# Redesigning a minibinder for an archaeal MoaD/ThiS protein

Our starting design is a helical, 79-residue minibinder that rests two of its helices against a MoaD/ThiS family protein from Archaea. All structures and outcomes here are computed, and none comes from an experiment.

Target sequence: MQARIVLKMPSGETRELIVKEYGKTIEDILVENNIAPDSVVILKDGKPIPVTEKINDGDSIIAIVAFSGG

Starting binder: SLSRFVKQLLVFLKYMANIPPEVEEKIDRLVNNPGISKEEQIEMLEEIIDYMRKNGLDSDEIIAIVDSLEESLEMLKNA

Predicted structure:
Amino acid sequence: MQARIVLKMPSGETRELIVKEYGKTIEDILVENNIAPDSVVILKDGKPIPVTEKINDGDSIIAIVAFSGG
Amino acid sequence: SLSRFVKQLLVFLKYMANIPPEVEEKIDRLVNNPGISKEEQIEMLEEIIDYMRKNGLDSDEIIAIVDSLEESLEMLKNA
């Protein structure tokens, strides 16, 4: 039911973003949470997808953060 | 020129995969040099993908990224 983005930080730490509004792009959600979209690779079902993809109800997405934004 | 998505995948390989300097240089040229012809972009992507498939598939994530780069390469060839 609820879509989730699991962030894997360069430190090894994981964080979870719960998506409250659907129809937004992954990029929008990352920006709202102060995460630079250019610093991440998004995996859905093990496949990389563009940050411009919209999040659907029930999506489980992994965001691998390659580097910290300044 | 290469899409933002493809450039992000290449940058990820540079930071997260164990790649030699000559492969890293090809990535840097593809990402940072808008003057590269389509034919040269194809050749360089082919070389990067070939290297990764022979030597550099260290994780499921890297495998998935290389698969996605290959899809993008085929689209570039057919455009």

Helix 1 makes most of the contacts. Its R4 forms salt bridges with target E27 and D38, while Q8 hydrogen-bonds to D38 and the backbone of P37. Binder F5 lies across target P48, I49 and P50, L9 against P48, F12 against V41 and I64, and Y15 against F67. From helix 4, E61 touches target I64, S68 meets target P48, and E71 pairs with target K47.

Every change is made in the binder, and each variant is compared with the parent sequence, the best design up to that point.

## M16K

Problem: What's the predicted binding outcome of M16K?

Solution: An improvement. Binder M16, on helix 1, has no stable contact, whereas lysine rests against target A66. Binder Q8 also gains packing against target D38. Lysine's hydrocarbon stem may cover the small alanine while its charge stays in water. M16K joins the parent sequence.

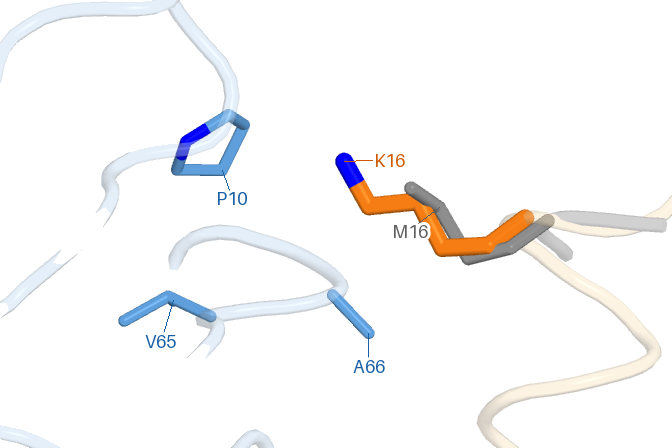
M16K near target P10, V65 and A66, with the old side chain gray, the new one orange and target residues blue. These views use one predicted model apiece and draw its polar contacts as dashes; the text goes by what most predictions agree on, which may be fewer bonds.

## V11Y+Y15L

Problem: If you tried V11Y+Y15L, what would you expect for binding?

Solution: A predicted decline. Both original helix 1 residues lean on target F67. Now Y11 hydrogen-bonds to the target's S68, and L15 shifts to target A66. The new bond probably fails to repay the lost cover on the F67 ring, so the parent stays.

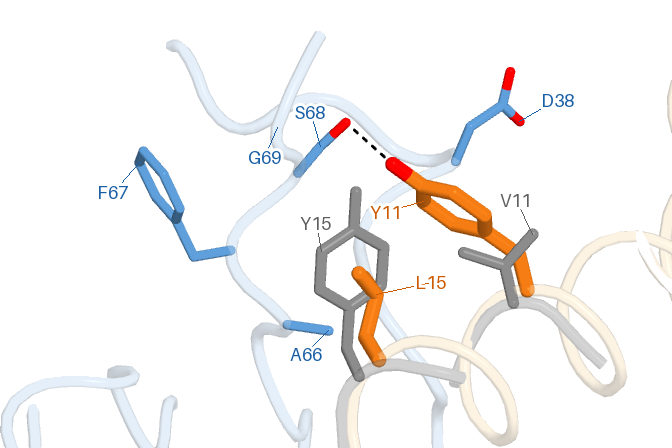
V11Y+Y15L with target D38, A66, F67, S68 and G69.

## L9M

Problem: Is predicted binding increased, decreased or unchanged by L9M?

Solution: Essentially unchanged. In the parent, helix 1's L9 touches target V41 and P48, while methionine keeps only P48. Another flexible, nonpolar side chain of similar size seems adequate here. The parent retains leucine.

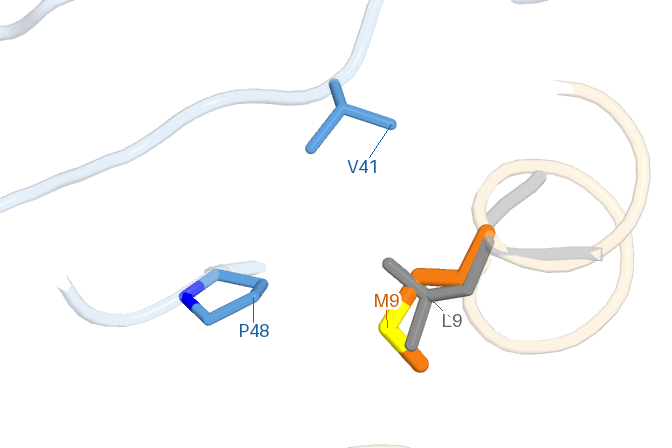
L9M beside target V41 and P48.

## Q8I+K26L

Problem: What's the modelled binding outcome of Q8I+K26L?

Solution: A large improvement. Isoleucine gives up Q8's hydrogen bonds to target P37 and D38 but still packs against D38. Position 26, on helix 2, has no lasting target contact before or after.

Exposed hydrogen bonds compete with water, so nonpolar packing may be the better bargain, and leucine may stabilize helix 2. We can't divide the credit, and both changes carry forward.

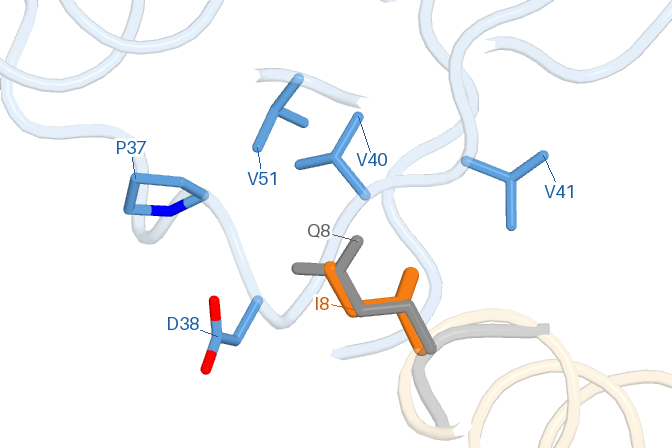
Q8I among target P37, D38, V40, V41 and V51.

## Y15V

Problem: What would you anticipate for binding with Y15V?

Solution: A predicted decline. Binder Y15 lies against target F67, and valine reaches both F67 and A66. Touching more residues need not mean better packing: a broad aromatic ring probably suits F67 better than a short, branched side chain. Tyrosine stays.

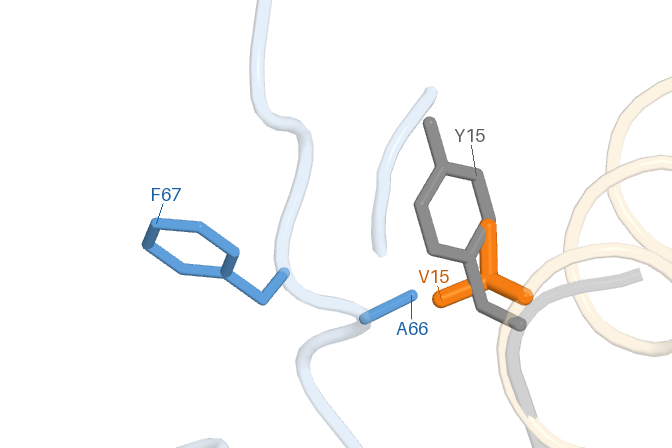
Y15V next to target A66 and F67.

## L9F+S68L

Problem: Does L9F+S68L raise, lower or preserve predicted binding?

Solution: It lowers it sharply, leaving no reliable placement on the target. In the parent, binder L9 and S68 converge on target P48 from different helices, with L9 also touching V41. Enlarging both may overcrowd the proline, though either change could be responsible. Neither is kept.

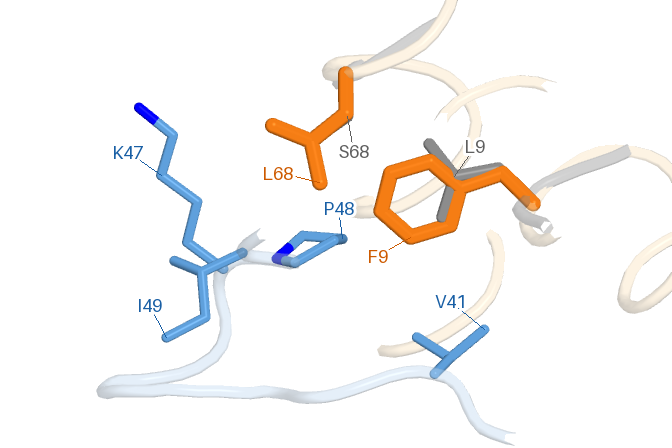
L9F+S68L overlaid on the parent's pose, with target V41, K47, P48 and I49.

## F5H+K16R

Problem: What's the computed binding outcome of F5H+K16R?

Solution: A large reduction, with the binder's position now uncertain. The parent's F5 spans target P48, I49 and P50, and its K16 meets A66. A smaller, more polar histidine may suit that nonpolar stretch poorly, but arginine's bulkier tip could also matter. The parent stands.

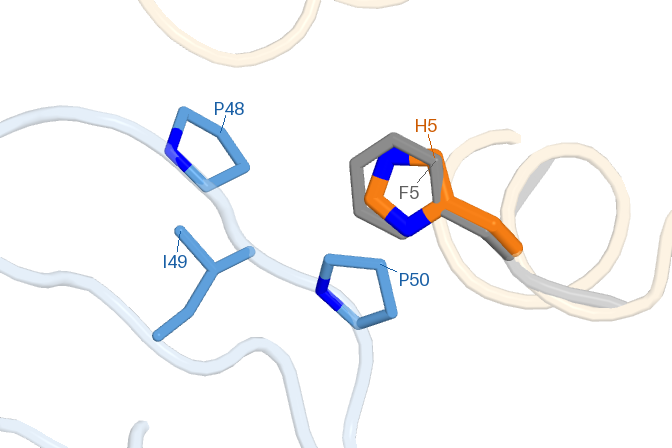
F5H superimposed on the parent's pose, beside target P48, I49 and P50.

## I8A+A64V

Problem: If you tried I8A+A64V, how would you expect binding to respond?

Solution: A steep predicted decline, without a dependable pose. In the parent, I8 contacts target D38, and helix 4's A64 contacts target P48. Alanine could leave a gap at the first site, while valine could crowd the second. Both are dropped.

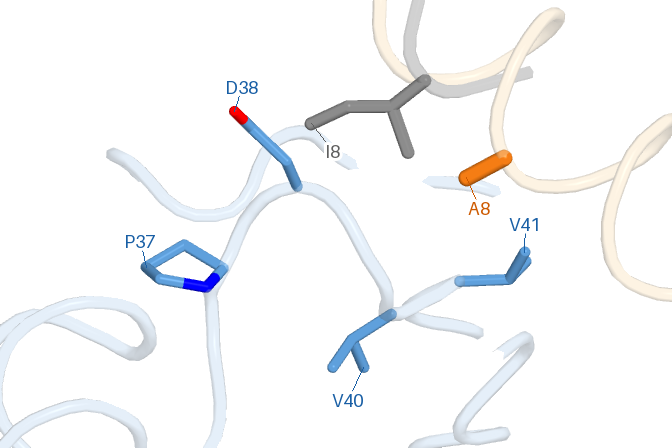
I8A with target P37, D38, V40 and V41.

## I8L+E71S

Problem: Classify predicted binding after I8L+E71S as increased, decreased or unchanged.

Solution: Greatly decreased, and the docking becomes unclear. Serine is too short and lacks the charge to reproduce binder E71's salt bridge with target K47. Leucine also branches differently from the isoleucine that meets target D38, so we can't blame the bridge alone. The parent is retained.

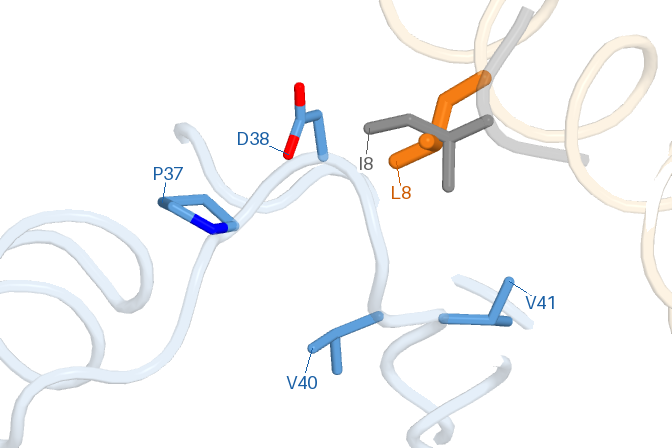
I8L near target P37, D38, V40 and V41.

## A64G

Problem: What's the predicted binding outcome of A64G?

Solution: A large reduction, with no convincing bound arrangement. Glycine removes the methyl group that binder A64 sets against target P48, and it tends to loosen helices. Either effect could explain why such a small deletion costs so much. Alanine stays.

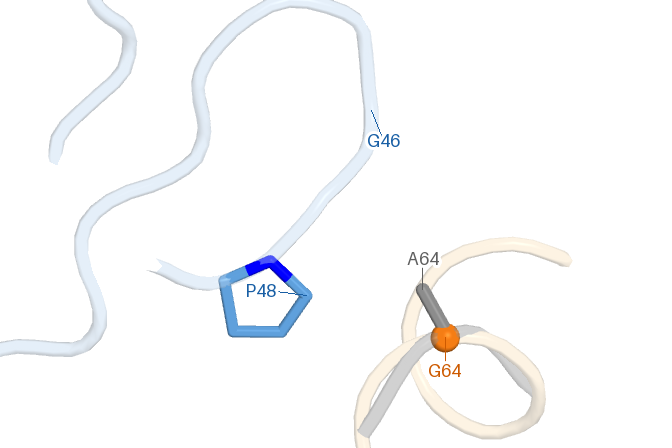
A64G placed on the parent's pose, next to target G46 and P48.

## N18D+I65V

Problem: What would you anticipate for binding with N18D+I65V?

Solution: A predicted improvement. Binder position 18, in a loop, makes no persistent target contact as either residue. On helix 4, the smaller V65 preserves I65's contact with target V41. Meanwhile, binder Y15 gains a contact with target A66.

The helices may settle a little differently, but the contacts don't reveal which change helps. Both enter the parent sequence.

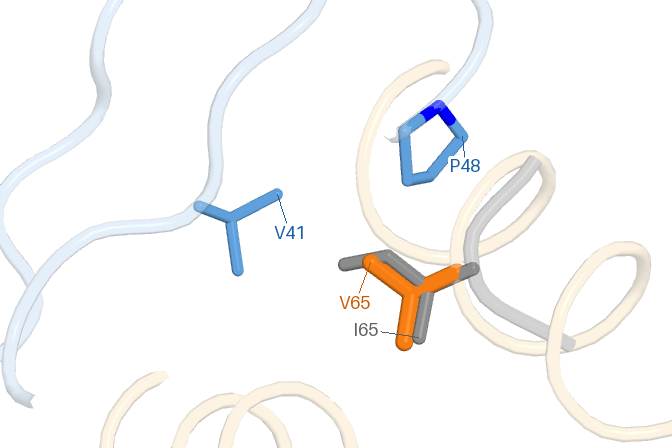
I65V beside target V41 and P48.

## R4W

Problem: Is modelled binding increased, decreased or unchanged by R4W?

Solution: Strongly decreased, and the binder no longer docks reliably. R4, near the start of helix 1, bridges two target acids, E27 and D38. Bulky, neutral tryptophan can form neither salt bridge, which suggests this patch needs a positive partner. Arginine remains.

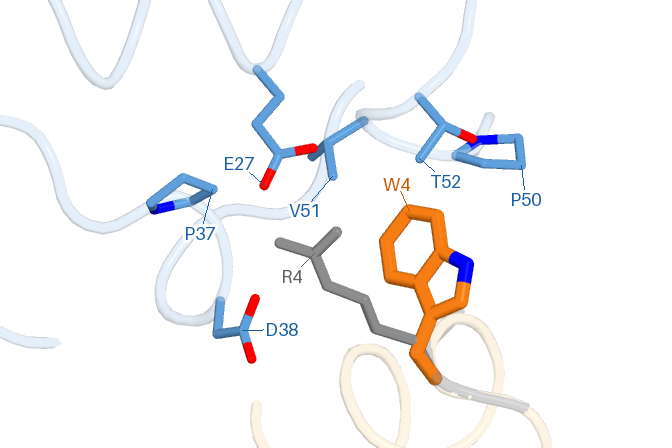
R4W overlaid on the parent's pose, with target E27, P37, D38, P50, V51 and T52.

## F5L+Y15L

Problem: What's the computed binding outcome of F5L+Y15L?

Solution: A large reduction, with no trustworthy pose. The parent's F5 covers target P48 through P50, and its Y15 covers A66 and F67. Leucine remains nonpolar but may lack the flat surface that fits against proline and phenylalanine rings. The separate costs are unknown, and neither change is kept.

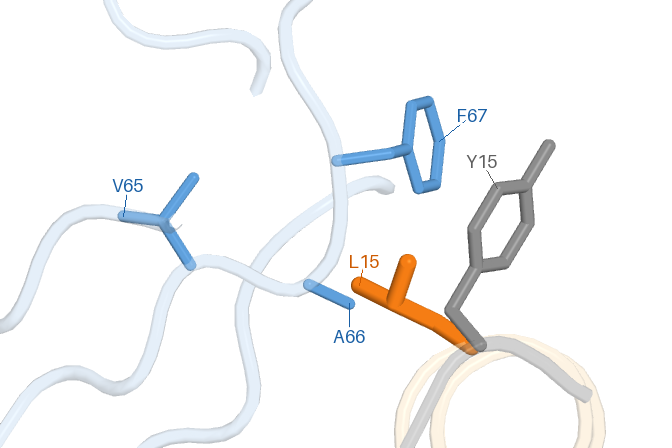
Y15L set on the parent's pose, near target V65, A66 and F67.

## F12V+S68F

Problem: If you tried F12V+S68F, what would you expect for binding?

Solution: A severe predicted decline, leaving the complex poorly defined. Valine may be too short to replace binder F12 against target V41 and I64. Phenylalanine may be too large where binder S68 meets target P48. The parent holds.

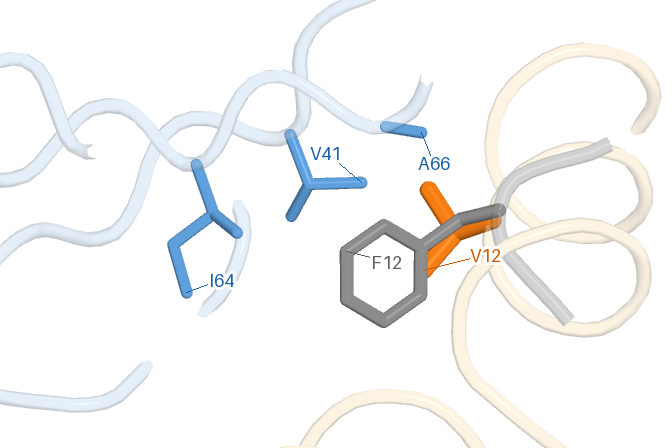
F12V superimposed on the parent's pose, with target V41, I64 and A66.

## S68F+E71D

Problem: Does S68F+E71D raise, lower or preserve predicted binding?

Solution: It lowers it greatly, and no clear pose emerges. On helix 4, the phenylalanine again risks crowding target P48. Aspartate keeps E71's charge but is one carbon shorter, so it may struggle to reach target K47. Both changes are discarded.

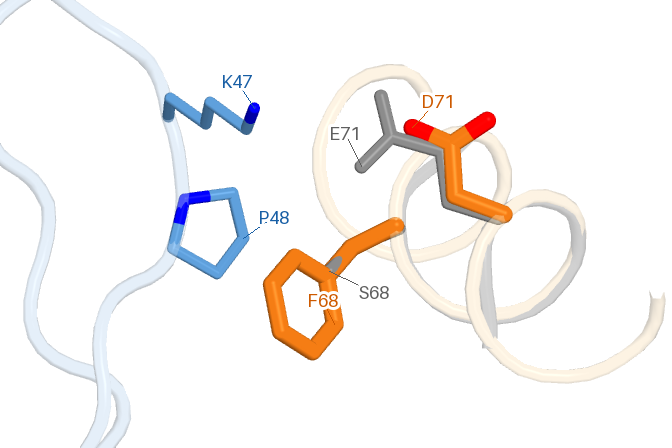
S68F+E71D placed on the parent's pose, beside target K47 and P48.

## Y15V+K16E

Problem: What's the predicted binding outcome of Y15V+K16E?

Solution: A large reduction, with the placement in doubt. Binder Y15 and K16 normally cover target A66, with Y15 also on F67. Y15V alone cost less in an earlier parent, hinting that a negative charge at position 16 adds to the damage. The parent stays.

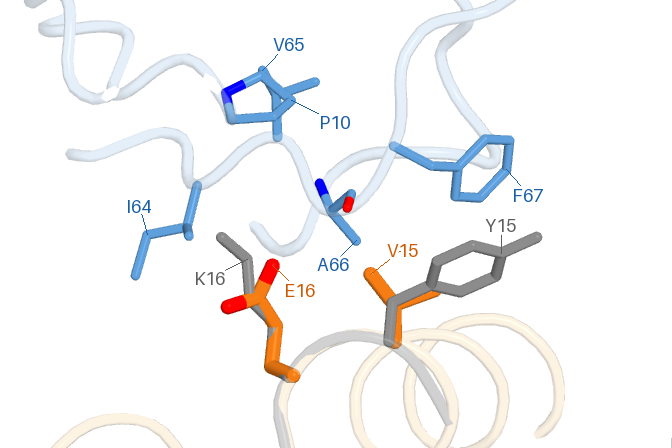
Y15V+K16E overlaid on the parent's pose, with target P10, I64, V65, A66 and F67.

## F12M

Problem: What would you anticipate for binding with F12M?

Solution: A steep predicted decline, without a settled binding position. Binder F12 lies against the target's strand residues V41 and I64. Methionine is also nonpolar, so this single change suggests that the ring's breadth and rigidity matter. Phenylalanine is retained.

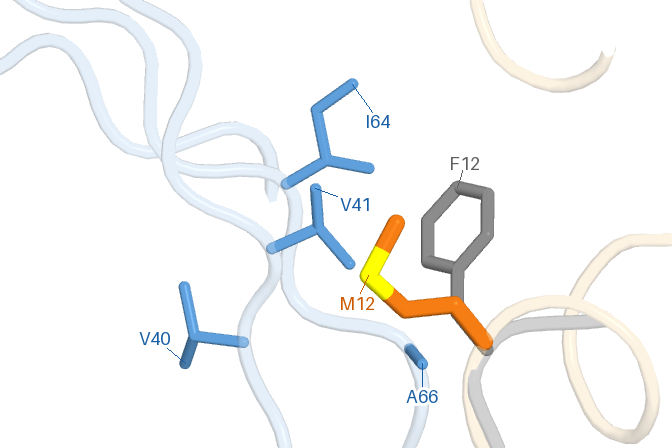
F12M set on the parent's pose, near target V40, V41, I64 and A66.

## I8N+K16V

Problem: Classify predicted binding after I8N+K16V as increased, decreased or unchanged.

Solution: Decreased. Binder N8 keeps isoleucine's contact with target D38 and adds hydrogen bonds to the backbone of P37 and V40. V16, like lysine, touches target A66. The contacts don't explain the loss, though stripping water from asparagine may be costly, and both new residues are weak helix formers. Neither is adopted.

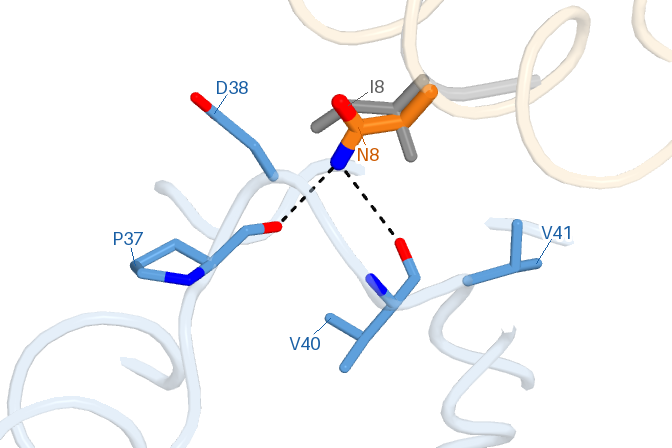
I8N with target P37, D38, V40 and V41.

## F12M+K16D

Problem: What's the modelled binding outcome of F12M+K16D?

Solution: A large reduction, with no credible docked arrangement. The binder loses its ring against target V41 and I64, and a short acid replaces the lysine at A66. F12M alone already causes a large loss, so we learn little about aspartate. The parent is unchanged.

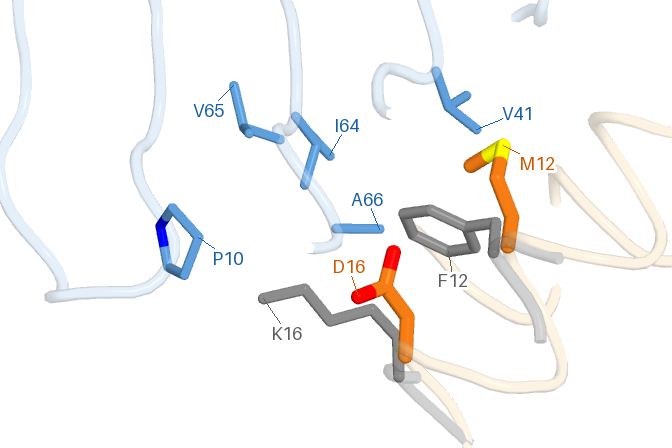
F12M+K16D superimposed on the parent's pose, with target P10, V41, I64, V65 and A66.

## The final design

The best design carries Q8I+M16K+N18D+K26L+I65V. It is predicted to bind far better than the starting design, and its interface is modelled with confidence.

Final binder: SLSRFVKILLVFLKYKADIPPEVEELIDRLVNNPGISKEEQIEMLEEIIDYMRKNGLDSDEIIAVVDSLEESLEMLKNA

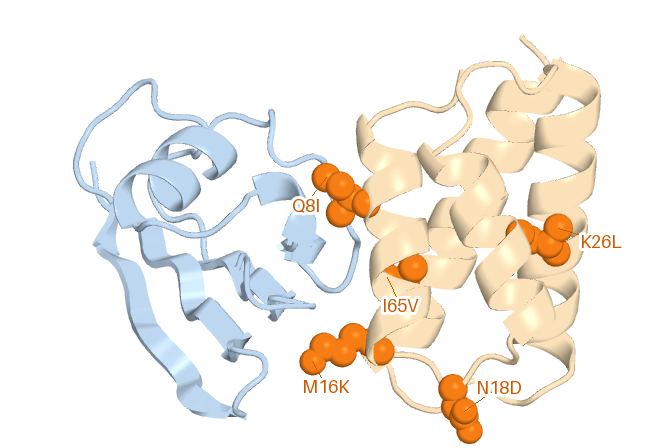
The final complex, with the target pale blue, the binder pale orange and side chains that differ from the start as orange spheres.

## What this target wants

The predictions favor a largely nonpolar, aromatic face on helix 1: F12 against target V41 and I64, Y15 against A66 and F67, and F5 across P48 through P50. Single changes support the rings at 12 and 15, while the case for F5 rests on pairs. Binder V11 adds cover on target F67, and position 9 accepts leucine or methionine. Lysine is favored at 16, as is isoleucine at 8, although that position never changes alone.

On helix 4, the predictions favor compact side chains: A64 and S68 against target P48, and V65 against target V41, with E61 touching target I64. Long, charged side chains complete the interface, with R4 reaching target E27 and D38, and E71 reaching K47.

The computed results argue against shrinking the aromatic residues, replacing R4 with a bulky neutral residue, or putting glycine at 64. Paired changes also caution against adding bulk around target P48, shortening E71, or placing an acid at 16. Extra hydrogen bonds are no guarantee of a predicted gain, especially when they displace nonpolar packing.